# Designing an antibody against a rat Sushi domain

A glycine sits in a loop at this binding site, with no side chain to offer, yet the starting antibody formed hydrogen bonds to its backbone through two different arginines. It belongs to the target, a Sushi domain of the rat zona pellucida sperm-binding protein 3 receptor.

Target: ATCEPPPVINNGKHSGREEDLYTYGSMVIYSCDPSYTLFGNASIVCTVVNKTVGVWSPHPPACEK

Starting antibody Fv: VH: QVQLVQSGAEVKKPGSSVKVSCKASGYTSDYYTIHWVRQAPGQGLEWMGEIIPGFDFTDYNQRFKGRVTITADESTSTAYMELSSLRSEDTAVYYCARSEYLGGELEQIWGQGTLVTVSS VL: DIVMTQTPLSLSVTPGQPASISCRSSQSLSYRGYPYLLHWYLQKPGQSPQLLIYEVSNRASGVPDRFSGSGSGTDFTLKISRVEAEDVGVYYCMQLRAQQRTFGQGTKLEIK

This is the structural model for those sequences.
């Protein structure tokens, strides 16, 4: 099973690439644009629920002023 | 099951530094976060910072900024926390905690704690 | 910093009776309908803290179902439906909504 590409967040970006295949154990890290502060968890990992569903855990962070 | 084993207790003088290690033993994965948390005698828990070794990412409690350095050596499965310019107020038990998500669920384990005593 | 305020600071409970611990944040922990990053910990006497409840209401592995968590916004509650002797210790909430993670000041639970 695979995850969808990491969620896009406002005022920030993640380390993954569009063409990558996101499987169990894949990680990405988020960073915020200048002047924004990261809220939540900076990284997320692709996990598998019930052997078939790829889910990013935890949820992506926020970038806020 | 993974266990976290921390280095032994230390007695330090004010103005010096201490470096506490936290070694994971047993099976480990590559996708985890290590938190450092301290507890002064008779007091509550205080978050010091975290590291995500896979991304060489660190973040610190601003109240310690400039005095705390958190590092990791993935080849030995060991994380380190170094606190410099020690004061008597830094006397505390220092804990490491490892967090990871498995199957959508948060798994977290804690080291046994390391007592650091700062006295003249 | 987000200040986490716990009430009560200490609690004395007869075995078999329920207990409830409140945790209030100085600002909302909500973010776009995502699960709240609010965890509960127990530190038994002489031991390291252990995770009890993550993201408000999910029991950590091995935690008995008599423990439950709830809440939203700024108000969160840990409940123990029937207190047992092994539940003695200090309970902490922790928020990870902000980059500066913070704990509540703790609630000591004792057996009457």
């Amino acid at each position: 099973a695979t995850c969808e590409p990491p969620p896009v967040i406002n005022n920030g970006k993640h380390s993954g690439r569009e063409e990558d295949l996101y499987t169990y154990g894949s990680m990405v890290i988020y960073s915020c644009d200048p002047s924004y502060t990261l809220f939540g968890n900076a990284s997320i990992v692709c996990t598998v629920v019930n052997k078939t569903v790829g889910v990013w855990s935890p949820h992506p962070p926020a970038c806020e002023k | 099951q993974v266990q976290l084993v921390q280095s032994g207790a230390e007695v330090k003088k004010p103005g010096s530094s201490v470096k506490v290690s936290c070694k994971a033993s047993g099976y480990t994965s590559d996708y985890y976060t290590i938190h450092w948390v301290r507890q002064a005698p008779g007091q509550g828990l205080e978050w010091m910072g975290e590291i995500i070794p896979g991304f060489d990412f660190t973040d610190y409690n601003q109240r310690f900024k400039g005095r705390v350095t958190i590092t990791a050596d993935e080849s030995t499965s060991t994380a380190y926390m170094e606190l410099s310019s020690l004061r008597s107020e830094d006397t505390a038990v220092y804990y490491c905690a490892r967090s990871e998500y498995l199957g959508g669920e948060l798994e977290q384990i804690w080291g046994q704690g390391t007592l650091v005593t700062v006295s003249s | 910093d987000i200040v986490m305020t716990q009430t009560p600071l200490s609690l004395s409970v007869t075995p078999g009776q329920p207990a409830s611990i409140s945790c209030r944040s100085s600002q909302s922990l909500s973010y776009r309908g995502y699960p709240y990053l609010l965890h509960w910990y127990l530190q038994k006497p002489g031991q390291s803290p252990q995770l009890l409840i993550y993201e408000v209401s999910n029991r950590a592995s091995g935690v008995p179902d008599r423990f439950s968590g709830s809440g939203s916004g700024t108000d969160f509650t840990l409940k123990i439906s029937r207190v047992e002797a092994e539940d003695v210790g200090v309970y902490y909430c922790m928020q990870l909504r902000a980059q500066q993670r913070t704990f509540g000041q703790g609630t000591k639970l004792e057996i009457k």

All structures and binding effects here were computed, not measured. Numbering is sequential along each chain. Antibody residues carry a VH or VL label, and unlabelled residues belong to the target. Each mutant was compared with the parent sequence, the best design up to that point, and only improvements were carried forward.

1. VL Arg97→Asn replaced a residue that touched Phe39, shared a backbone hydrogen bond with Gly40 and formed a salt bridge with Glu64. Predicted affinity turned out about the same. Asparagine kept all but the salt bridge, suggesting that the charge pair was dispensable, although contacts in CDR-L1 also shifted.

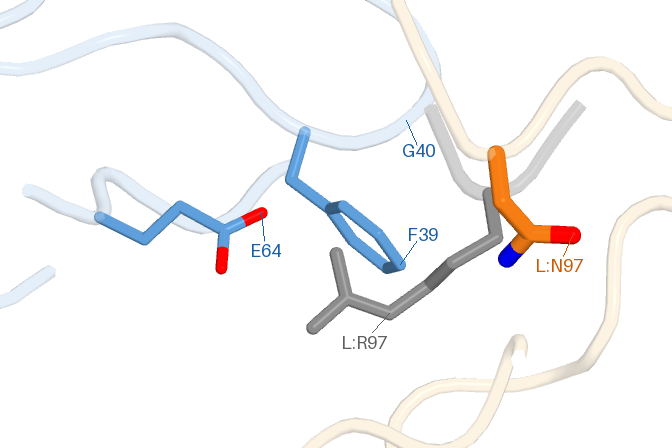
VL Arg97→Asn beside Phe39, Gly40 and Glu64, with the old side chain gray, the new one orange and target residues blue. Each close-up shows one of several predicted models, with close polar atoms joined by dashes; some don't hold up in repeat predictions, and the text doesn't count them.

2. VL Arg101→Lys changed the other arginine bonded to the Gly40 backbone. Its effect was to reduce predicted binding. The mutant could not be placed reliably, but since lysine keeps the charge, arginine's reach or hydrogen-bonding geometry probably mattered.

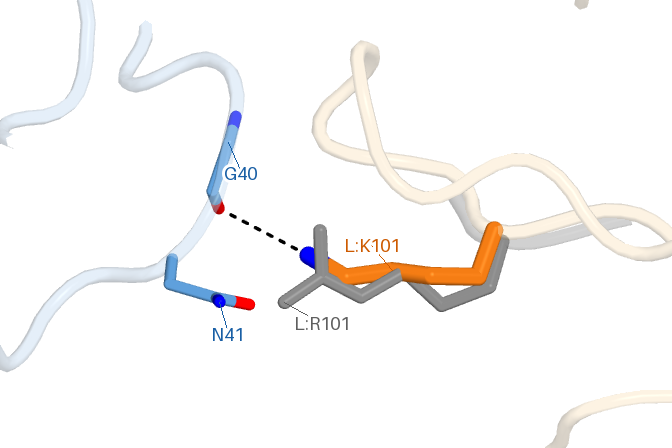
VL Arg101→Lys near Gly40 and Asn41.

3. VH Ile52→Leu and VL Arg101→Asp altered a residue grazing Met27, Ile29, Ala42 and Ser43, along with that same Gly40 partner. The modelled complex was far less stable. Its geometry was uncertain, and although the charge reversal is a plausible cause, the leucine may have contributed.

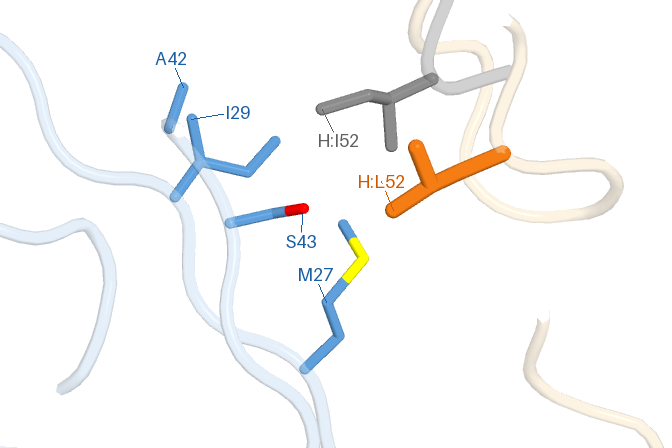
VH Ile52→Leu near Met27, Ile29, Ala42 and Ser43.

4. VH Tyr31→Leu and VL Arg32→Lys replaced a ring resting on Gly25 and Met27 and an arginine brushing Asn10. This mutant was predicted to bind about as well as the parent sequence. Leucine retained Met27 and lysine found no lasting partner, so neither original side chain seemed essential.

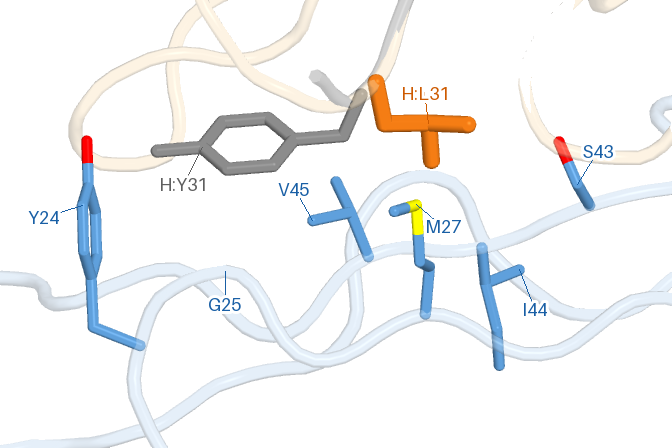
VH Tyr31→Leu near Tyr24, Gly25, Met27 and Val45.

5. VL Pro35→Tyr changed a residue whose backbone hydrogen-bonded to His59. Computed affinity came out higher, and this became the parent sequence. Tyrosine lay against His59, VL Arg32 reached Pro60 and Pro61, and VL Tyr34 left His59 and Pro60. Removing a rigid proline may have let CDR-L1 settle more favorably.

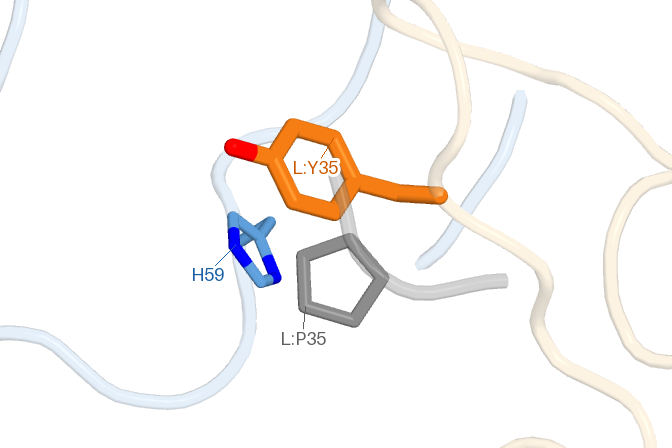
VL Pro35→Tyr beside His59.

6. VH Phe55→His and VL Tyr31→Phe changed two rings. The first touched Met27, Val28 and Ile29, while the second touched Gly40 and Pro61 and hydrogen-bonded to the His59 backbone. Together they reduced predicted binding. Phenylalanine lacks tyrosine's hydrogen-bonding hydroxyl, but with no dependable structure, the cause stayed open.

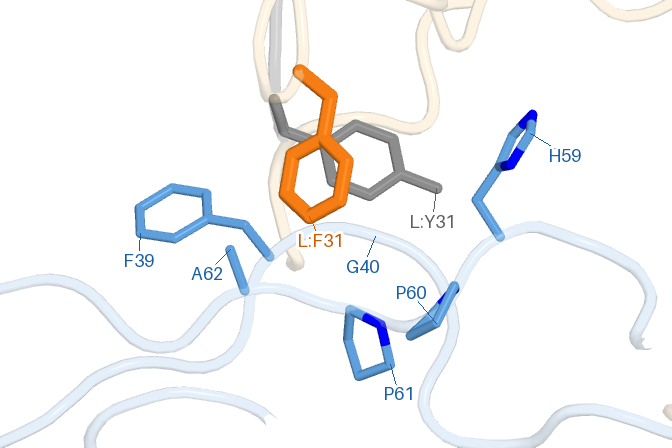
VL Tyr31→Phe near Phe39, Gly40, His59 and Pro61.

7. VL Tyr35→Thr and VL Arg101→Ser replaced the ring against His59 and a hydrogen-bond donor to Gly40. The computed complex became much less stable. No clear arrangement emerged, though either shorter side chain might have fallen out of reach of its partner.

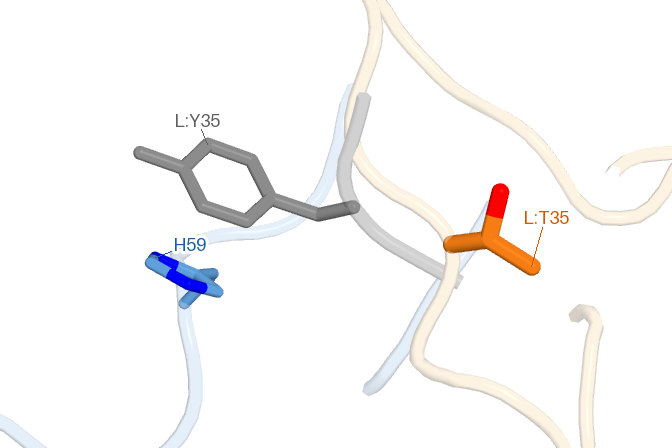
VL Tyr35→Thr beside His59.

8. VH Tyr101→Trp enlarged a ring lying against Ser57 and Pro58. The mutant was an about equally effective binder in the prediction. Tryptophan kept both contacts and added Val45, while VL Arg32 lost Pro61. There was apparently room for a larger ring, with little net benefit.

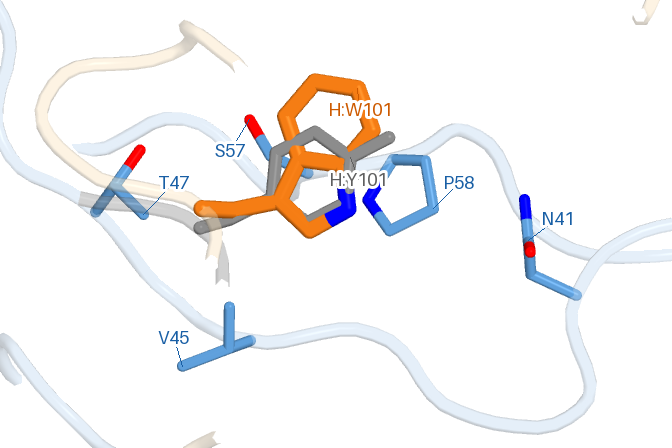
VH Tyr101→Trp near Val45, Ser57 and Pro58.

9. VH Phe57→Gly and VL Arg97→Leu replaced a ring covering Ile29 and Ala42 and the arginine engaging Phe39, Gly40 and Glu64. Predicted affinity turned out far lower, with no trustworthy binding geometry. Since VL position 97 had tolerated asparagine, the missing ring is a reasonable suspect, but neither mutation was tested alone.

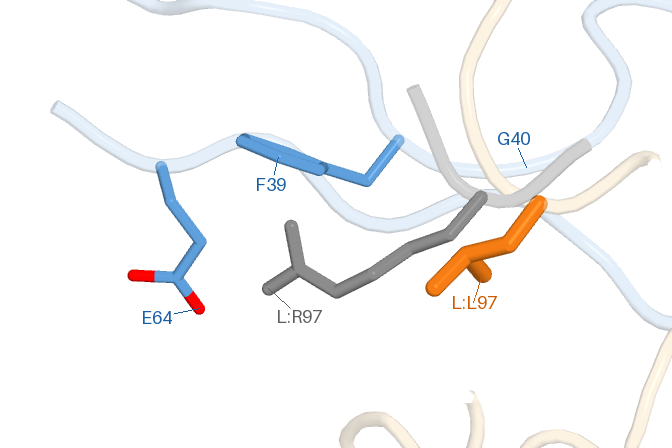
VL Arg97→Leu near Phe39, Gly40 and Glu64.

10. VH Leu102→Asp changed a residue that only skimmed Tyr24. It boosted predicted binding and joined the parent sequence. Aspartate hydrogen-bonded to Tyr24, the VH Gly103 backbone bonded to Thr47, and VH Phe55 reached Ser43. Trading a marginal hydrophobic contact for polar bonds probably anchored CDR-H3 better.

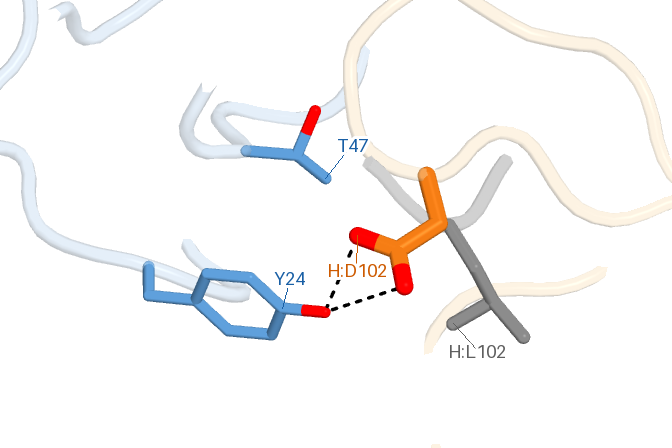
VH Leu102→Asp near Tyr24 and Thr47.

11. VH Tyr101→Ala and VL Tyr35→Trp removed the ring against Ser57 and Pro58 and enlarged the one against His59. The modelled complex was far less stable. Its structure was too uncertain to distinguish lost packing at the first site from crowding at the second.

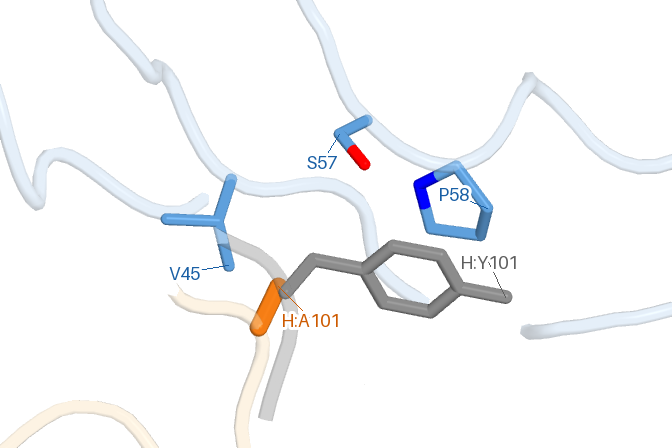
VH Tyr101→Ala near Val45, Ser57 and Pro58.

12. VH Gly104→Asp added a side chain where glycine lightly touched Thr47, Val49, Val55 and Ser57. This mutant was predicted to be a much weaker binder. Aspartate only brushed Ser57, and although the VH Gly103 backbone gained a bond to Ser57, VH Asp102 lost its bond to Tyr24. Added bulk and charge near the valines may have displaced the loop.

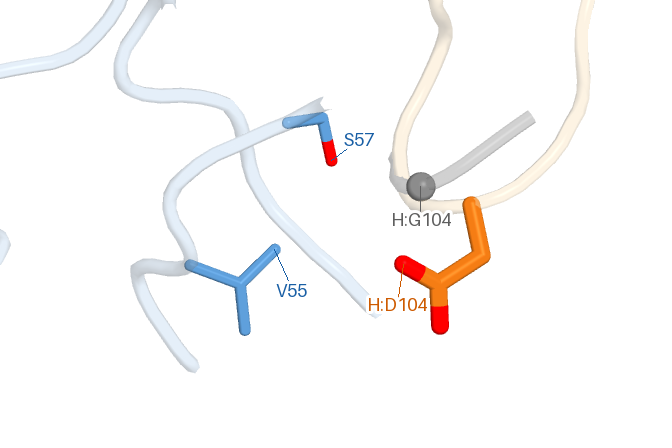
VH Gly104→Asp near Val55 and Ser57.

13. VH Phe55→Tyr and VL Leu96→Ser changed the ring over Met27, Val28, Ile29 and Ser43 and a leucine grazing Gly40. Computed affinity fell sharply. Tyrosine kept only Met27 and Ile29, and the hydrogen bonds from VH Gly103 to Thr47 and VL Arg101 to Gly40 disappeared. Either the added hydroxyl or lost support for CDR-L3 could have been responsible.

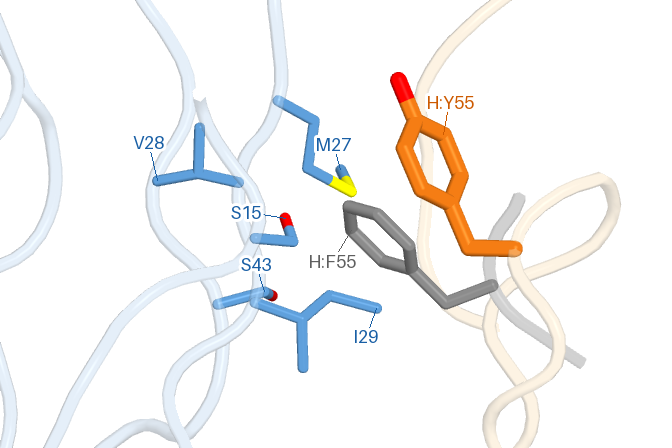
VH Phe55→Tyr near Met27, Val28, Ile29 and Ser43.

14. VH Tyr31→Arg replaced a ring that by then touched Tyr24, Gly25, Met27 and Val45. It left predicted binding essentially as it was. Arginine kept those contacts and added a hydrogen bond to Tyr24, again suggesting a permissive position.

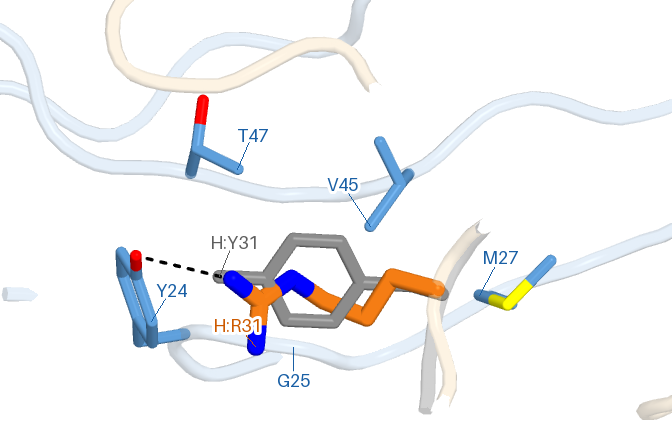
VH Tyr31→Arg near Tyr24, Gly25, Met27 and Val45.

15. VH Phe55→His and VL Tyr31→Leu changed the ring over Met27, Val28, Ile29 and Ser43 and the one against Gly40, Pro61 and Ala62. The modelled complex was more stable, and both mutations entered the parent sequence. Histidine retained Met27 and Ile29, while leucine nestled against Phe39, Pro61 and Ala62. VL Arg32 bonded to the Pro61 backbone, and VL Tyr36 took over the His59 contact from VL Tyr35. The contrast with mutant 6 hints that leucine suited this hydrophobic patch better than phenylalanine, though the parent sequence had changed in between.

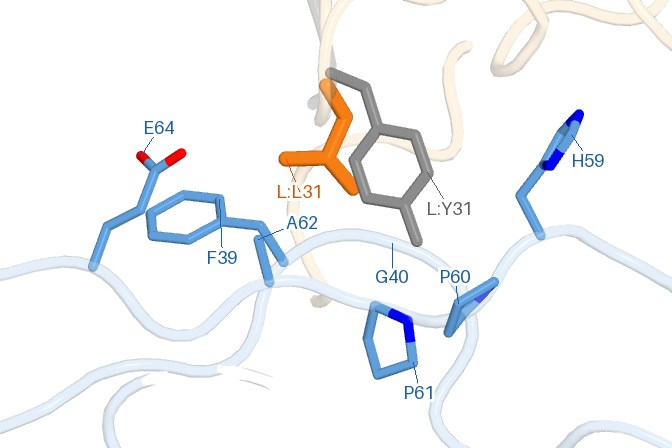
VL Tyr31→Leu near Phe39, Gly40, Pro61 and Ala62.

16. VH Gly104→Leu put a hydrophobic side chain on the glycine skirting Thr47, Val49, Val55 and Ser57. The mutant was a weaker binder by prediction. Leucine reached Val55, but the bonds from VH Asp102 to Tyr24 and VL Arg101 to Gly40 were lost. Aspartate had also cost the Tyr24 bond, so the loop probably needed glycine's small size or backbone freedom.

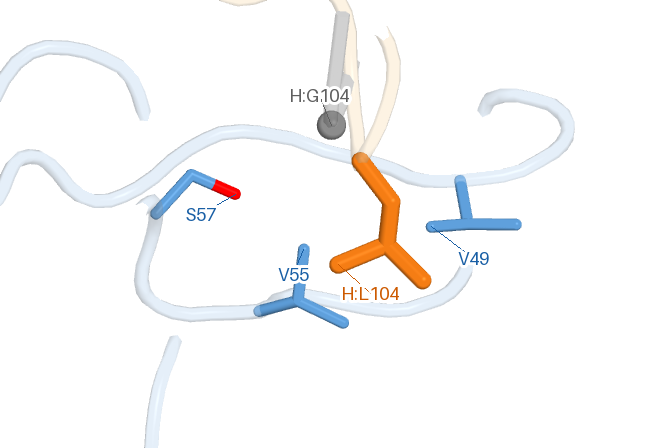
VH Gly104→Leu near Val49, Val55 and Ser57.

The best design was mutant 15, carrying VH Phe55→His, VH Leu102→Asp, VL Tyr31→Leu and VL Pro35→Tyr. It was predicted to bind far better than the starting antibody, and its interface was modelled with confidence.

Final design: VH: QVQLVQSGAEVKKPGSSVKVSCKASGYTSDYYTIHWVRQAPGQGLEWMGEIIPGHDFTDYNQRFKGRVTITADESTSTAYMELSSLRSEDTAVYYCARSEYDGGELEQIWGQGTLVTVSS VL: DIVMTQTPLSLSVTPGQPASISCRSSQSLSLRGYYYLLHWYLQKPGQSPQLLIYEVSNRASGVPDRFSGSGSGTDFTLKISRVEAEDVGVYYCMQLRAQQRTFGQGTKLEIK

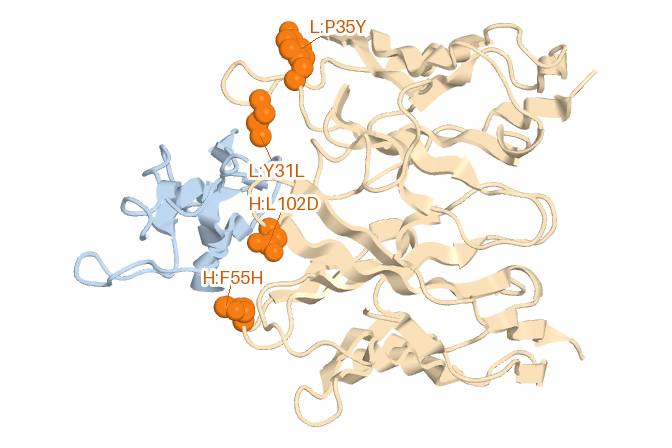
The final complex, with the target pale blue, the antibody pale orange and side chains that differ from the start as orange spheres.

On the VL side, the predictions favored hydrogen bonds to the Gly40 backbone with packing around them. VL Arg101 supplied one bond, and every mutant that replaced it fared worse. VL position 97 supplied another through its backbone and accepted asparagine. The preferred CDR-L1 had VL Leu31 against Phe39, Pro61 and Ala62, and VL Tyr35 in place of proline, perhaps for its effect on loop shape.

On the VH side, they favored a hydrogen-bond acceptor, VH Asp102, facing Tyr24, an aromatic ring at VH position 101 against Ser57 and Pro58, and rings at VH positions 55 and 57 over Met27, Ile29 and Ala42. Histidine at VH position 55 was favored only alongside VL Leu31, while VH position 31 was forgiving. The predictions argued most directly against replacing VL Arg101, even with lysine, or adding bulk at VH Gly104. Paired mutations also cautioned against stripping the rings from VH Phe57 and VH Tyr101.